The target is the flagellar protein FlbD from an unclassified Candidatus Riflebacteria, or possibly one domain of it.

Target sequence: MIKLARINGNPFYLNAELIEQIESSPDTVITLHTGKTVMVANSIQQVIHKIVCYKRRIHTHRIRRKKASGTVA

Starting minibinder: GPPPAKLRIPITFKEADREMTPEEEREFDRNERRGLRILARADGKPPREAKAIFEEFIPLMAGGPINLNDMRVEVVQ

The predicted pose of the binder on its target:
Amino acid sequence: MIKLARINGNPFYLNAELIEQIESSPDTVITLHTGKTVMVANSIQQVIHKIVCYKRRIHTHRIRRKKASGTVA
Amino acid sequence: GPPPAKLRIPITFKEADREMTPEEEREFDRNERRGLRILARADGKPPREAKAIFEEFIPLMAGGPINLNDMRVEVVQ
């Protein structure tokens, strides 16, 4: 999950793996694999940074689940 | 008039088959700080300039089991 903000500023969480593409024009619009679009207050730079950190986080979690590490950044 | 240009970034999640090492994690953290400074330069830039800046950013974050080479930055109209 990544935390984003709606255009009105209200926070929400999105499963980053549902994201098909991101556009900036100039508002940031996220297209999901379901075909739905979400407009967010975050800049496209902010969304990309959150996706990169998510990829790192889920990779670590999925590998470590057999160890029950419980360490989460 | 013609529609304004915009950035488009397709996103693909690929599985990785190993953990990051502690050294790779430290390198990621250092490159993330540098990468955020690079990304800040894209603010307010036209799409072609912003594309080039994103293309500086992506290789910094590519490394170890995390593959970002499939994050292609496109300028479309």
């Amino acid at each position: 999950m990544i935390k984003l903000a709606r255009i009105n500023g209200n926070p929400f969480y999105l499963n980053a793996e549902l994201i098909e593409q991101i556009e900036s024009s100039p508002d940031t619009v996220i297209t999901l694999h379901t075909g739905k679009t979400v407009m967010v207050a975050n800049s496209i730079q902010q969304v990309i940074h959150k996706i990169v950190c998510y990829k790192r986080r889920i990779h670590t979690h999925r590998i470590r689940r057999k160890k029950a590490s419980g360490t989460v950044a | 008039g013609p529609p304004p240009a915009k950035l488009r970034i397709p996103i693909t999640f690929k599985e990785a088959d190993r953990e990051m090492t502690p050294e790779e994690e430290r390198e990621f953290d250092r490159n993330e700080r540098r990468g955020l400074r690079i990304l800040a330069r894209a603010d307010g830039k036209p799409p072609r300039e912003a594309k080039a800046i994103f293309e500086e950013f992506i290789p910094l974050m590519a490394g170890g089991p995390i593959n970002l080479n499939d994050m292609r930055v496109e300028v479309v109209q």

The structures and binding effects described here, however plausible, were computed and not measured.

Round 1 made two swaps in the binder, L7T and F13Y. L7, in the first strand, formed a backbone hydrogen bond with target S24, while F13, in the following loop, lay against target A16, E17, Y54 and K55. Predicted binding was far weaker. The variant could not be placed reliably on the target, so there were no contacts to interpret, and neither swap could be singled out.

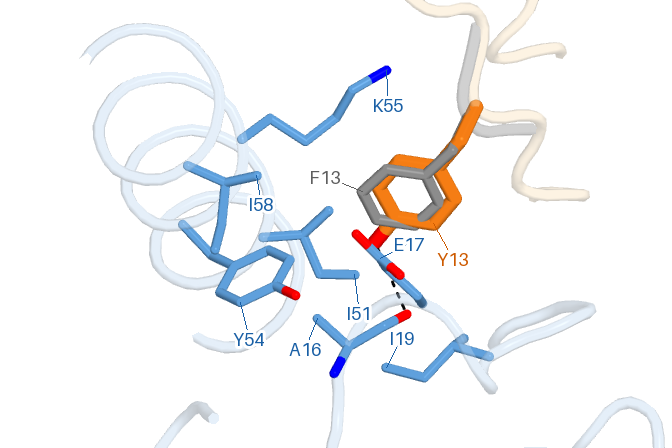
F13Y near target A16, E17, Y54 and K55, with the old side chain in gray, the new one in orange and target residues in blue. Only one of the repeated predictions is pictured each time, with dashes for its possible hydrogen bonds; the text goes by what most predictions agree on, which may be fewer bonds.

Round 2 tried F54N in the binder's second helix, where the phenylalanine rested on target I44, Q45 and I48. The variant was a poorer predicted binder than the parent sequence. Asparagine only grazed Q45 and I48, and a small polar amide was probably a poor substitute for a ring covering two isoleucines.

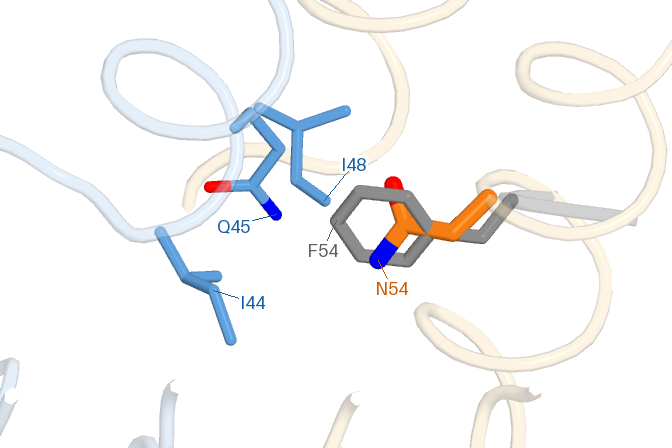
F54N with target I44, Q45 and I48.

Round 3 tested L7I alone, at the binder position whose backbone paired with target S24. Predicted affinity was essentially unchanged. Isoleucine kept that bond and reached target I44, but binder I9 lost its own contact with I44, so the gain may have been offset. The parent sequence stayed as it was.

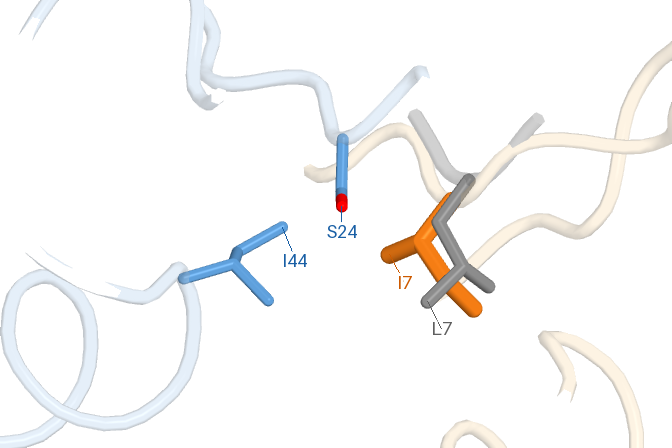
L7I beside target S24 and I44.

In round 4, D29Y replaced an aspartate in the binder's first helix that formed a salt bridge with target R56. Predicted binding stayed about level, and the swap was not kept. Tyrosine lay against R56 instead. Aromatic rings pair well with arginine, which may have made up for the lost charge pair.

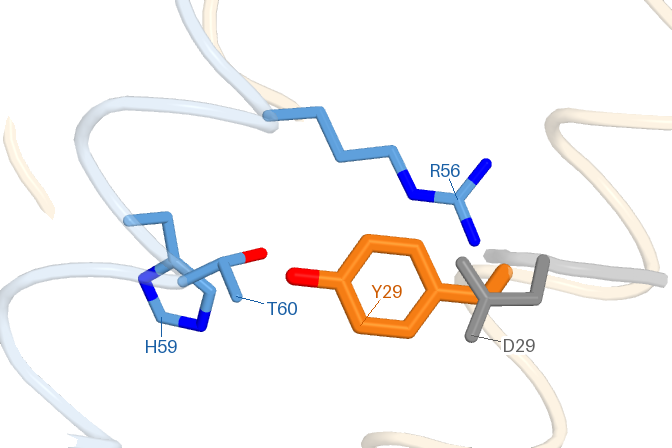
D29Y with target R56, H59 and T60, the old binder overlaid on the new pose.

Round 5 introduced F13D, removing the binder ring that touched target A16, E17, Y54 and K55. Predicted affinity was lower. Aspartate kept only a glancing contact with K55. It was likely too short and polar to cover this patch, and its negative charge may have been unwelcome near E17.

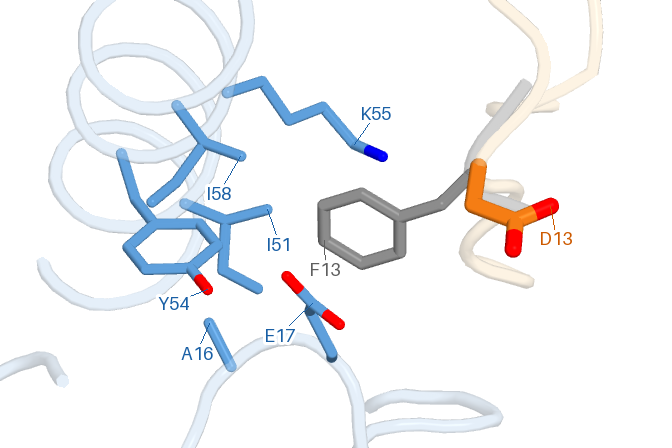
F13D amid target A16, E17, Y54 and K55.

Round 6 combined K6R and E19A. Binder K6 formed a salt bridge with target E23 and leaned on S25, and the binder's loop residue E19 lay against target I63. This design was a better predicted binder and became the parent sequence. Arginine preserved both of lysine's contacts, while alanine only brushed target H59 and I63. Nearby, binder E15 gained a hydrogen bond to target H59, and binder D17 a salt bridge with target R62. The loop may have settled more favorably, but the two swaps were never tested apart.

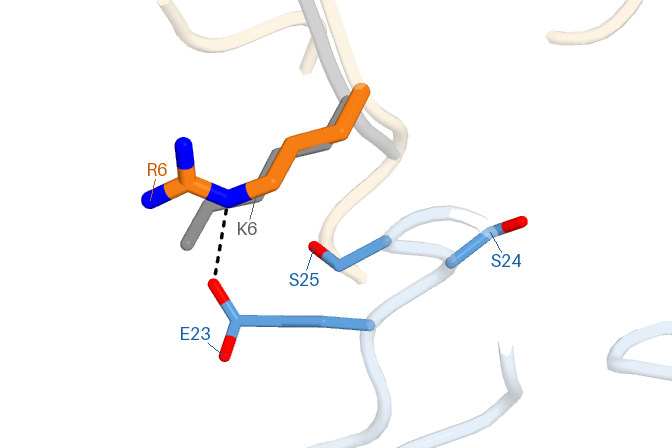
K6R alongside target E23, S24 and S25.

Round 7 made the swap P10N in the binder's first strand, where proline hardly reached target E20 and Q21. Predicted binding was far stronger, and N10 was carried forward. Asparagine hydrogen-bonded to Q21. Binder L7 also gained contact with target I44 and binder R8 a salt bridge with target E23, although binder I11 lost some packing. Proline lacks a backbone NH and fits strands poorly, so its removal may have helped along with the new bond.

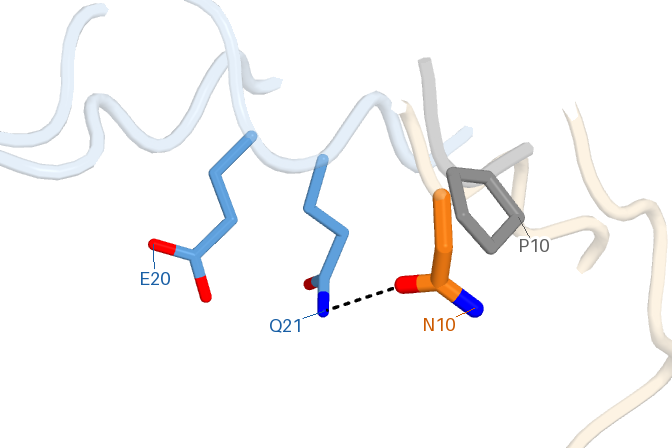
P10N opposite target E20 and Q21.

Round 8 turned to the binder's first helix with L39R, changing a leucine that rested on target Q45. Predicted affinity fell sharply. Arginine still touched Q45, but the bond between binder N10 and target Q21 vanished, as did the contacts of binder L7 with target I44 and binder F13 with target Y54. The local contact did not explain the drop; a long, charged side chain may have disturbed how the binder sat.

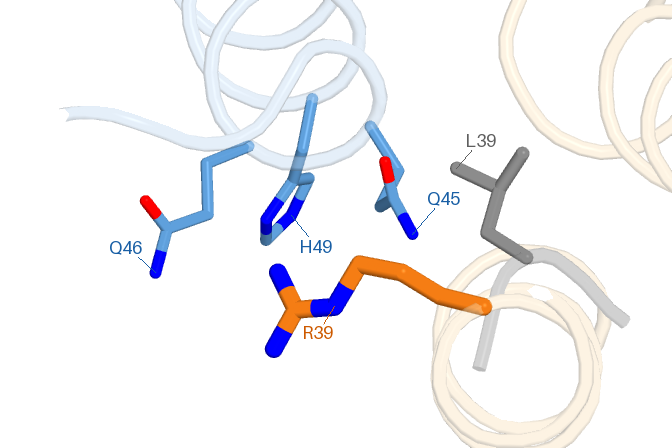
L39R near target Q45, Q46 and H49.

Round 9 paired L7D with E15V. Binder L7 bonded to the backbone of target S24 and touched I44, while binder E15 formed a salt bridge with target R62 but sat close to the like-charged target E17. The result was a much poorer predicted binder. The pose shifted, D7 held no stable contact, V15 lay on target I51, and binder R6 lost target E23 and S25. Aspartate favors neither strands nor nonpolar neighbors and may have loosened the strand pairing, though valine could have contributed.

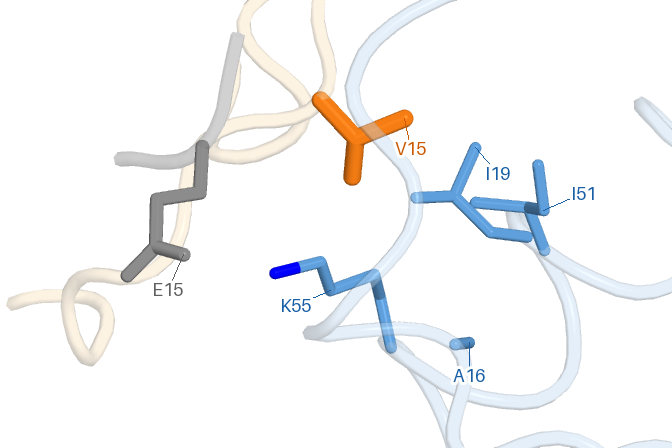
E15V with target A16, I19, I51 and K55, the old binder overlaid on the new pose.

In round 10, A19P replaced a binder alanine that only skimmed target H59, I63 and K67. There was no real change in predicted affinity, and alanine was retained. Proline settled against I63, suggesting that the loop tolerated a rigid residue but gained little from that contact.

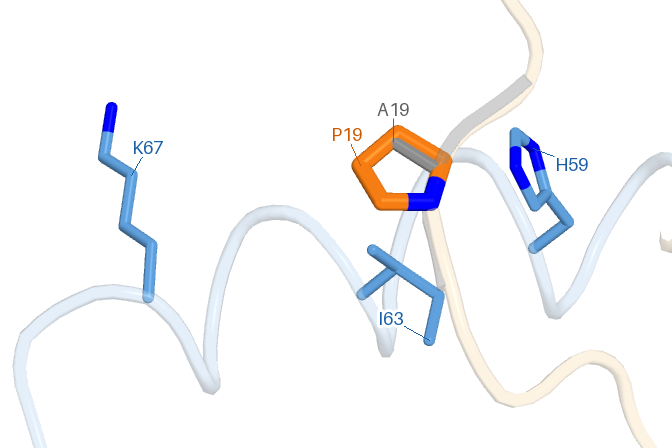
A19P near target H59, I63 and K67.

Round 11 tried L39K, again replacing the binder leucine that lay on target Q45. Predicted binding was much weaker. Lysine kept the Q45 contact, yet binder L7, N10 and F13 lost the same contacts as with arginine. Two positive residues giving the same pattern suggested that this position preferred a nonpolar side chain, perhaps to keep the helix properly seated.

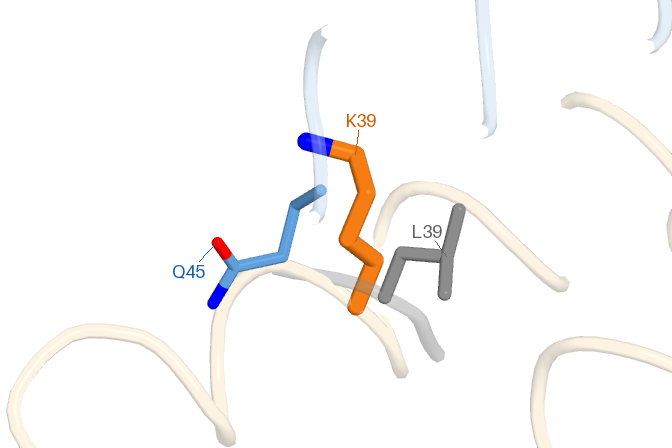
L39K against target Q45.

Round 12 brought together R6W and M20L. Binder R6 formed a salt bridge with target E23 and touched S25; binder M20 lay on target R56 and H59 and made a backbone hydrogen bond to H59. Predicted affinity was far lower. Tryptophan spread over target E23, S24 and S25 but could not form a salt bridge, and L20 made no lasting contact. Binder N10 also lost its bond to target Q21. Either the missing charge or the loss of methionine's flexible reach could have been responsible.

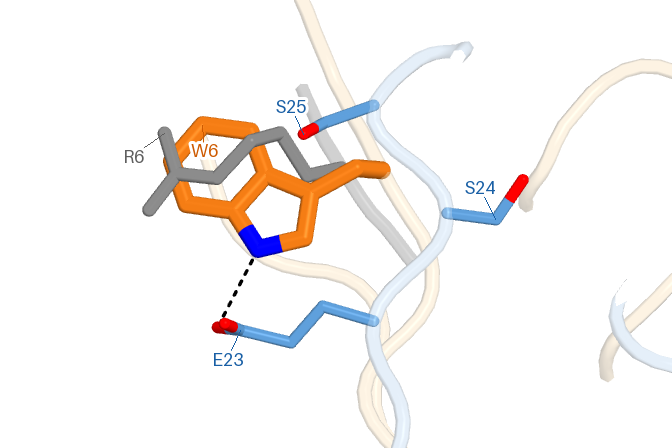
R6W with target E23, S24 and S25.

In round 13, L39R was combined with F57L. Binder L39 touched target Q45, and F57, in the second helix, touched target I48. This variant was a far poorer predicted binder. R39 stayed on Q45 and added a hydrogen bond involving the backbone, while the smaller L57 fell out of stable contact. Since L39R alone had already caused a large drop, the effect of F57L remained uncertain.

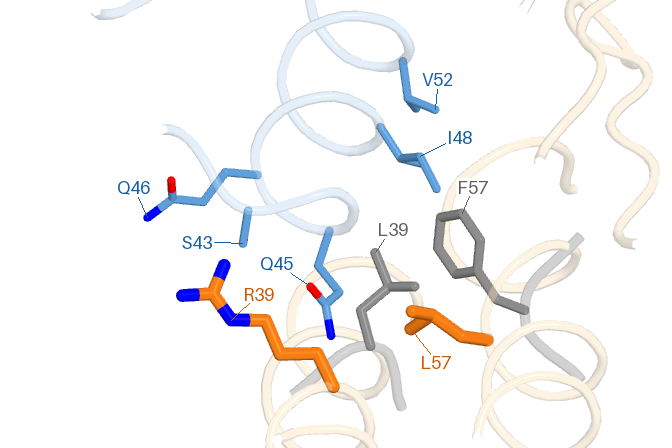
L39R and F57L with target Q45, Q46, I48 and V52.

Round 14 made the swaps I11L and F28M. Binder I11 paired with the backbone of target E20 and lay against I22, while F28, in the first helix, covered target V52 and R56. Predicted binding weakened greatly. Leucine kept the backbone bond but touched target I19 instead of I22, and methionine retained only R56. The bond from binder N10 to target Q21 was again missing. Both swaps preserved nonpolar character, so shape probably mattered at one or both positions.

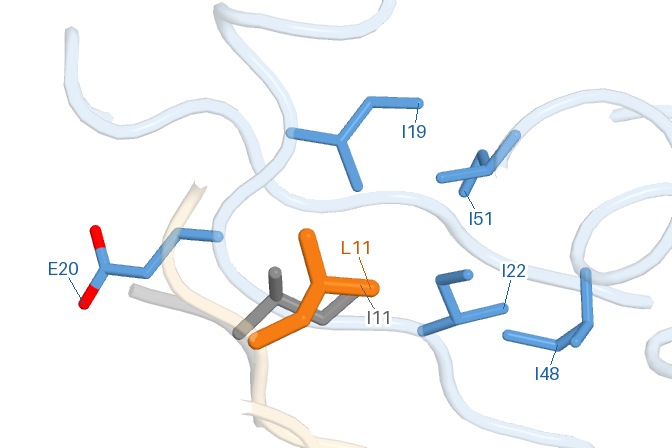
I11L among target I19, E20, I22, I48 and I51.

Round 15 joined L7I with A19G. Binder L7 bonded to target S24 and now also touched I44, whereas binder A19 had only faint contacts with target H59, I63 and K67. Predicted affinity was lower. Isoleucine kept the backbone bond but missed I44, and glycine just grazed target H59 and R62. Glycine may have made the loop too flexible, but L7I had been neutral only in an earlier parent sequence and could not be cleared.

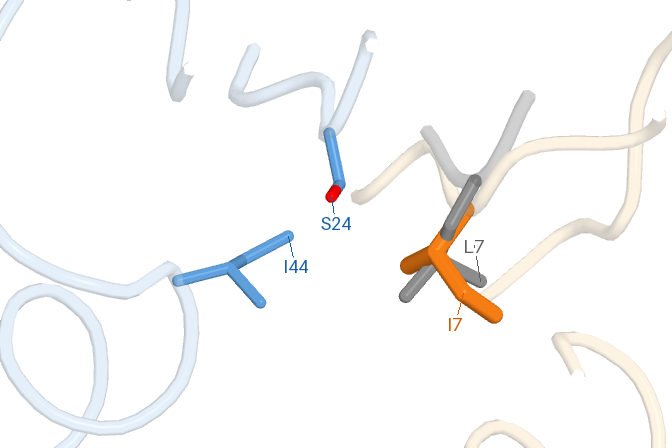
L7I next to target S24 and I44.

Round 16 reversed a charge with E15R. The binder's glutamate formed a salt bridge with target R62 while lying near the negative target E17. Predicted binding was stronger, and this variant became the parent sequence. Arginine formed a salt bridge with E17 and lay against both it and target I58. Binder A16 and M20 also gained backbone hydrogen bonds with target H59. Turning a repulsion into an attraction probably outweighed the loss of the R62 pairing.

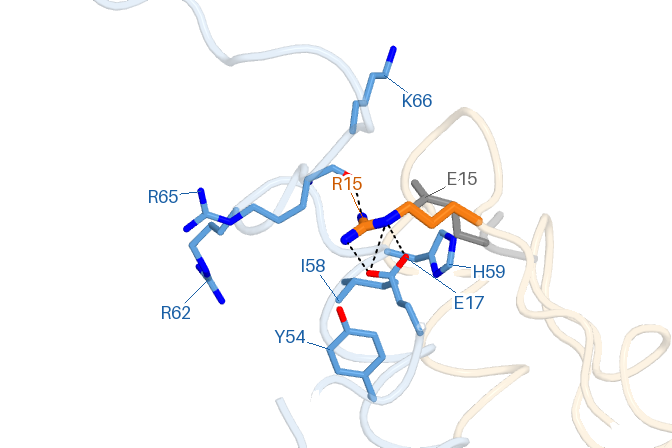
E15R with target E17, Y54, I58, H59 and R62.

Round 17 tested R8E with A19T. Binder R8 lay across target Q21 and E23 and formed a salt bridge with the latter, while binder A19 lightly touched target H59, T60 and H61. Predicted affinity was much lower, and no dependable pose emerged. Placing glutamate beside E23 could have caused repulsion, but there were no contacts to confirm this, and threonine's effect was not isolated.

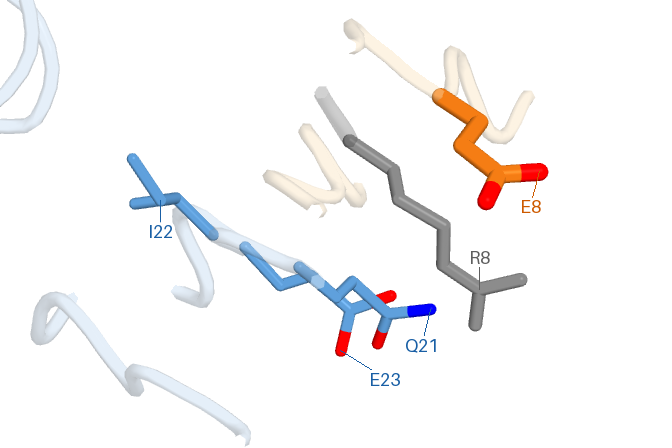
R8E with target Q21, I22 and E23, the variant overlaid on the earlier design's pose.

The best design overall came from round 16 and carried K6R, P10N, E15R and E19A. It was a far better predicted binder than the starting design, with a confidently modelled interface.

Final sequence: GPPPARLRINITFKRADRAMTPEEEREFDRNERRGLRILARADGKPPREAKAIFEEFIPLMAGGPINLNDMRVEVVQ

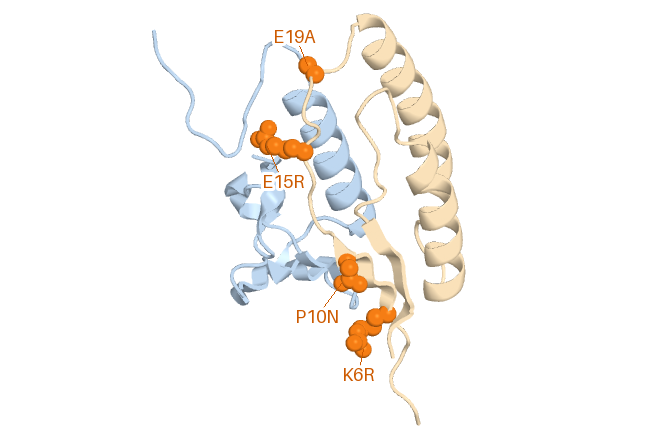
The final complex, with the target in pale blue, the binder in pale orange and the side chains that differed from the start as orange spheres.

Taken together, the predictions favored a binder strand running along the target's strand, with L7, I9 and I11 pairing with the backbone of target S24, I22 and E20 and their nonpolar side chains covering target I22, I44 and I48. On this strand, the preferred design had positive residues at 6 and 8 facing target E23. Asparagine in place of proline at 10, bonded to target Q21, gave the clearest single gain.

In the binder's loop, the predictions favored a large nonpolar ring at 13, against target Y54, K55 and I58, and arginine at 15 to complement target E17. Alanine and proline served equally at 19, and M20 held target R56 and H59. Over the target's helix, the favored arrangement put binder F28, F54 and F57 on the patch formed by target I48 and V52, with binder L39 beside target Q45. Binder position 29 accepted either aspartate or tyrosine against target R56.

The predictions argued against positive charge at binder position 39, aspartate at 13 and asparagine at 54. Acidic residues at 7 or 8, tryptophan at 6, glycine at 19 and the conservative swaps at 11, 13, 20, 28 and 57 also warranted caution, although each appeared only alongside another swap.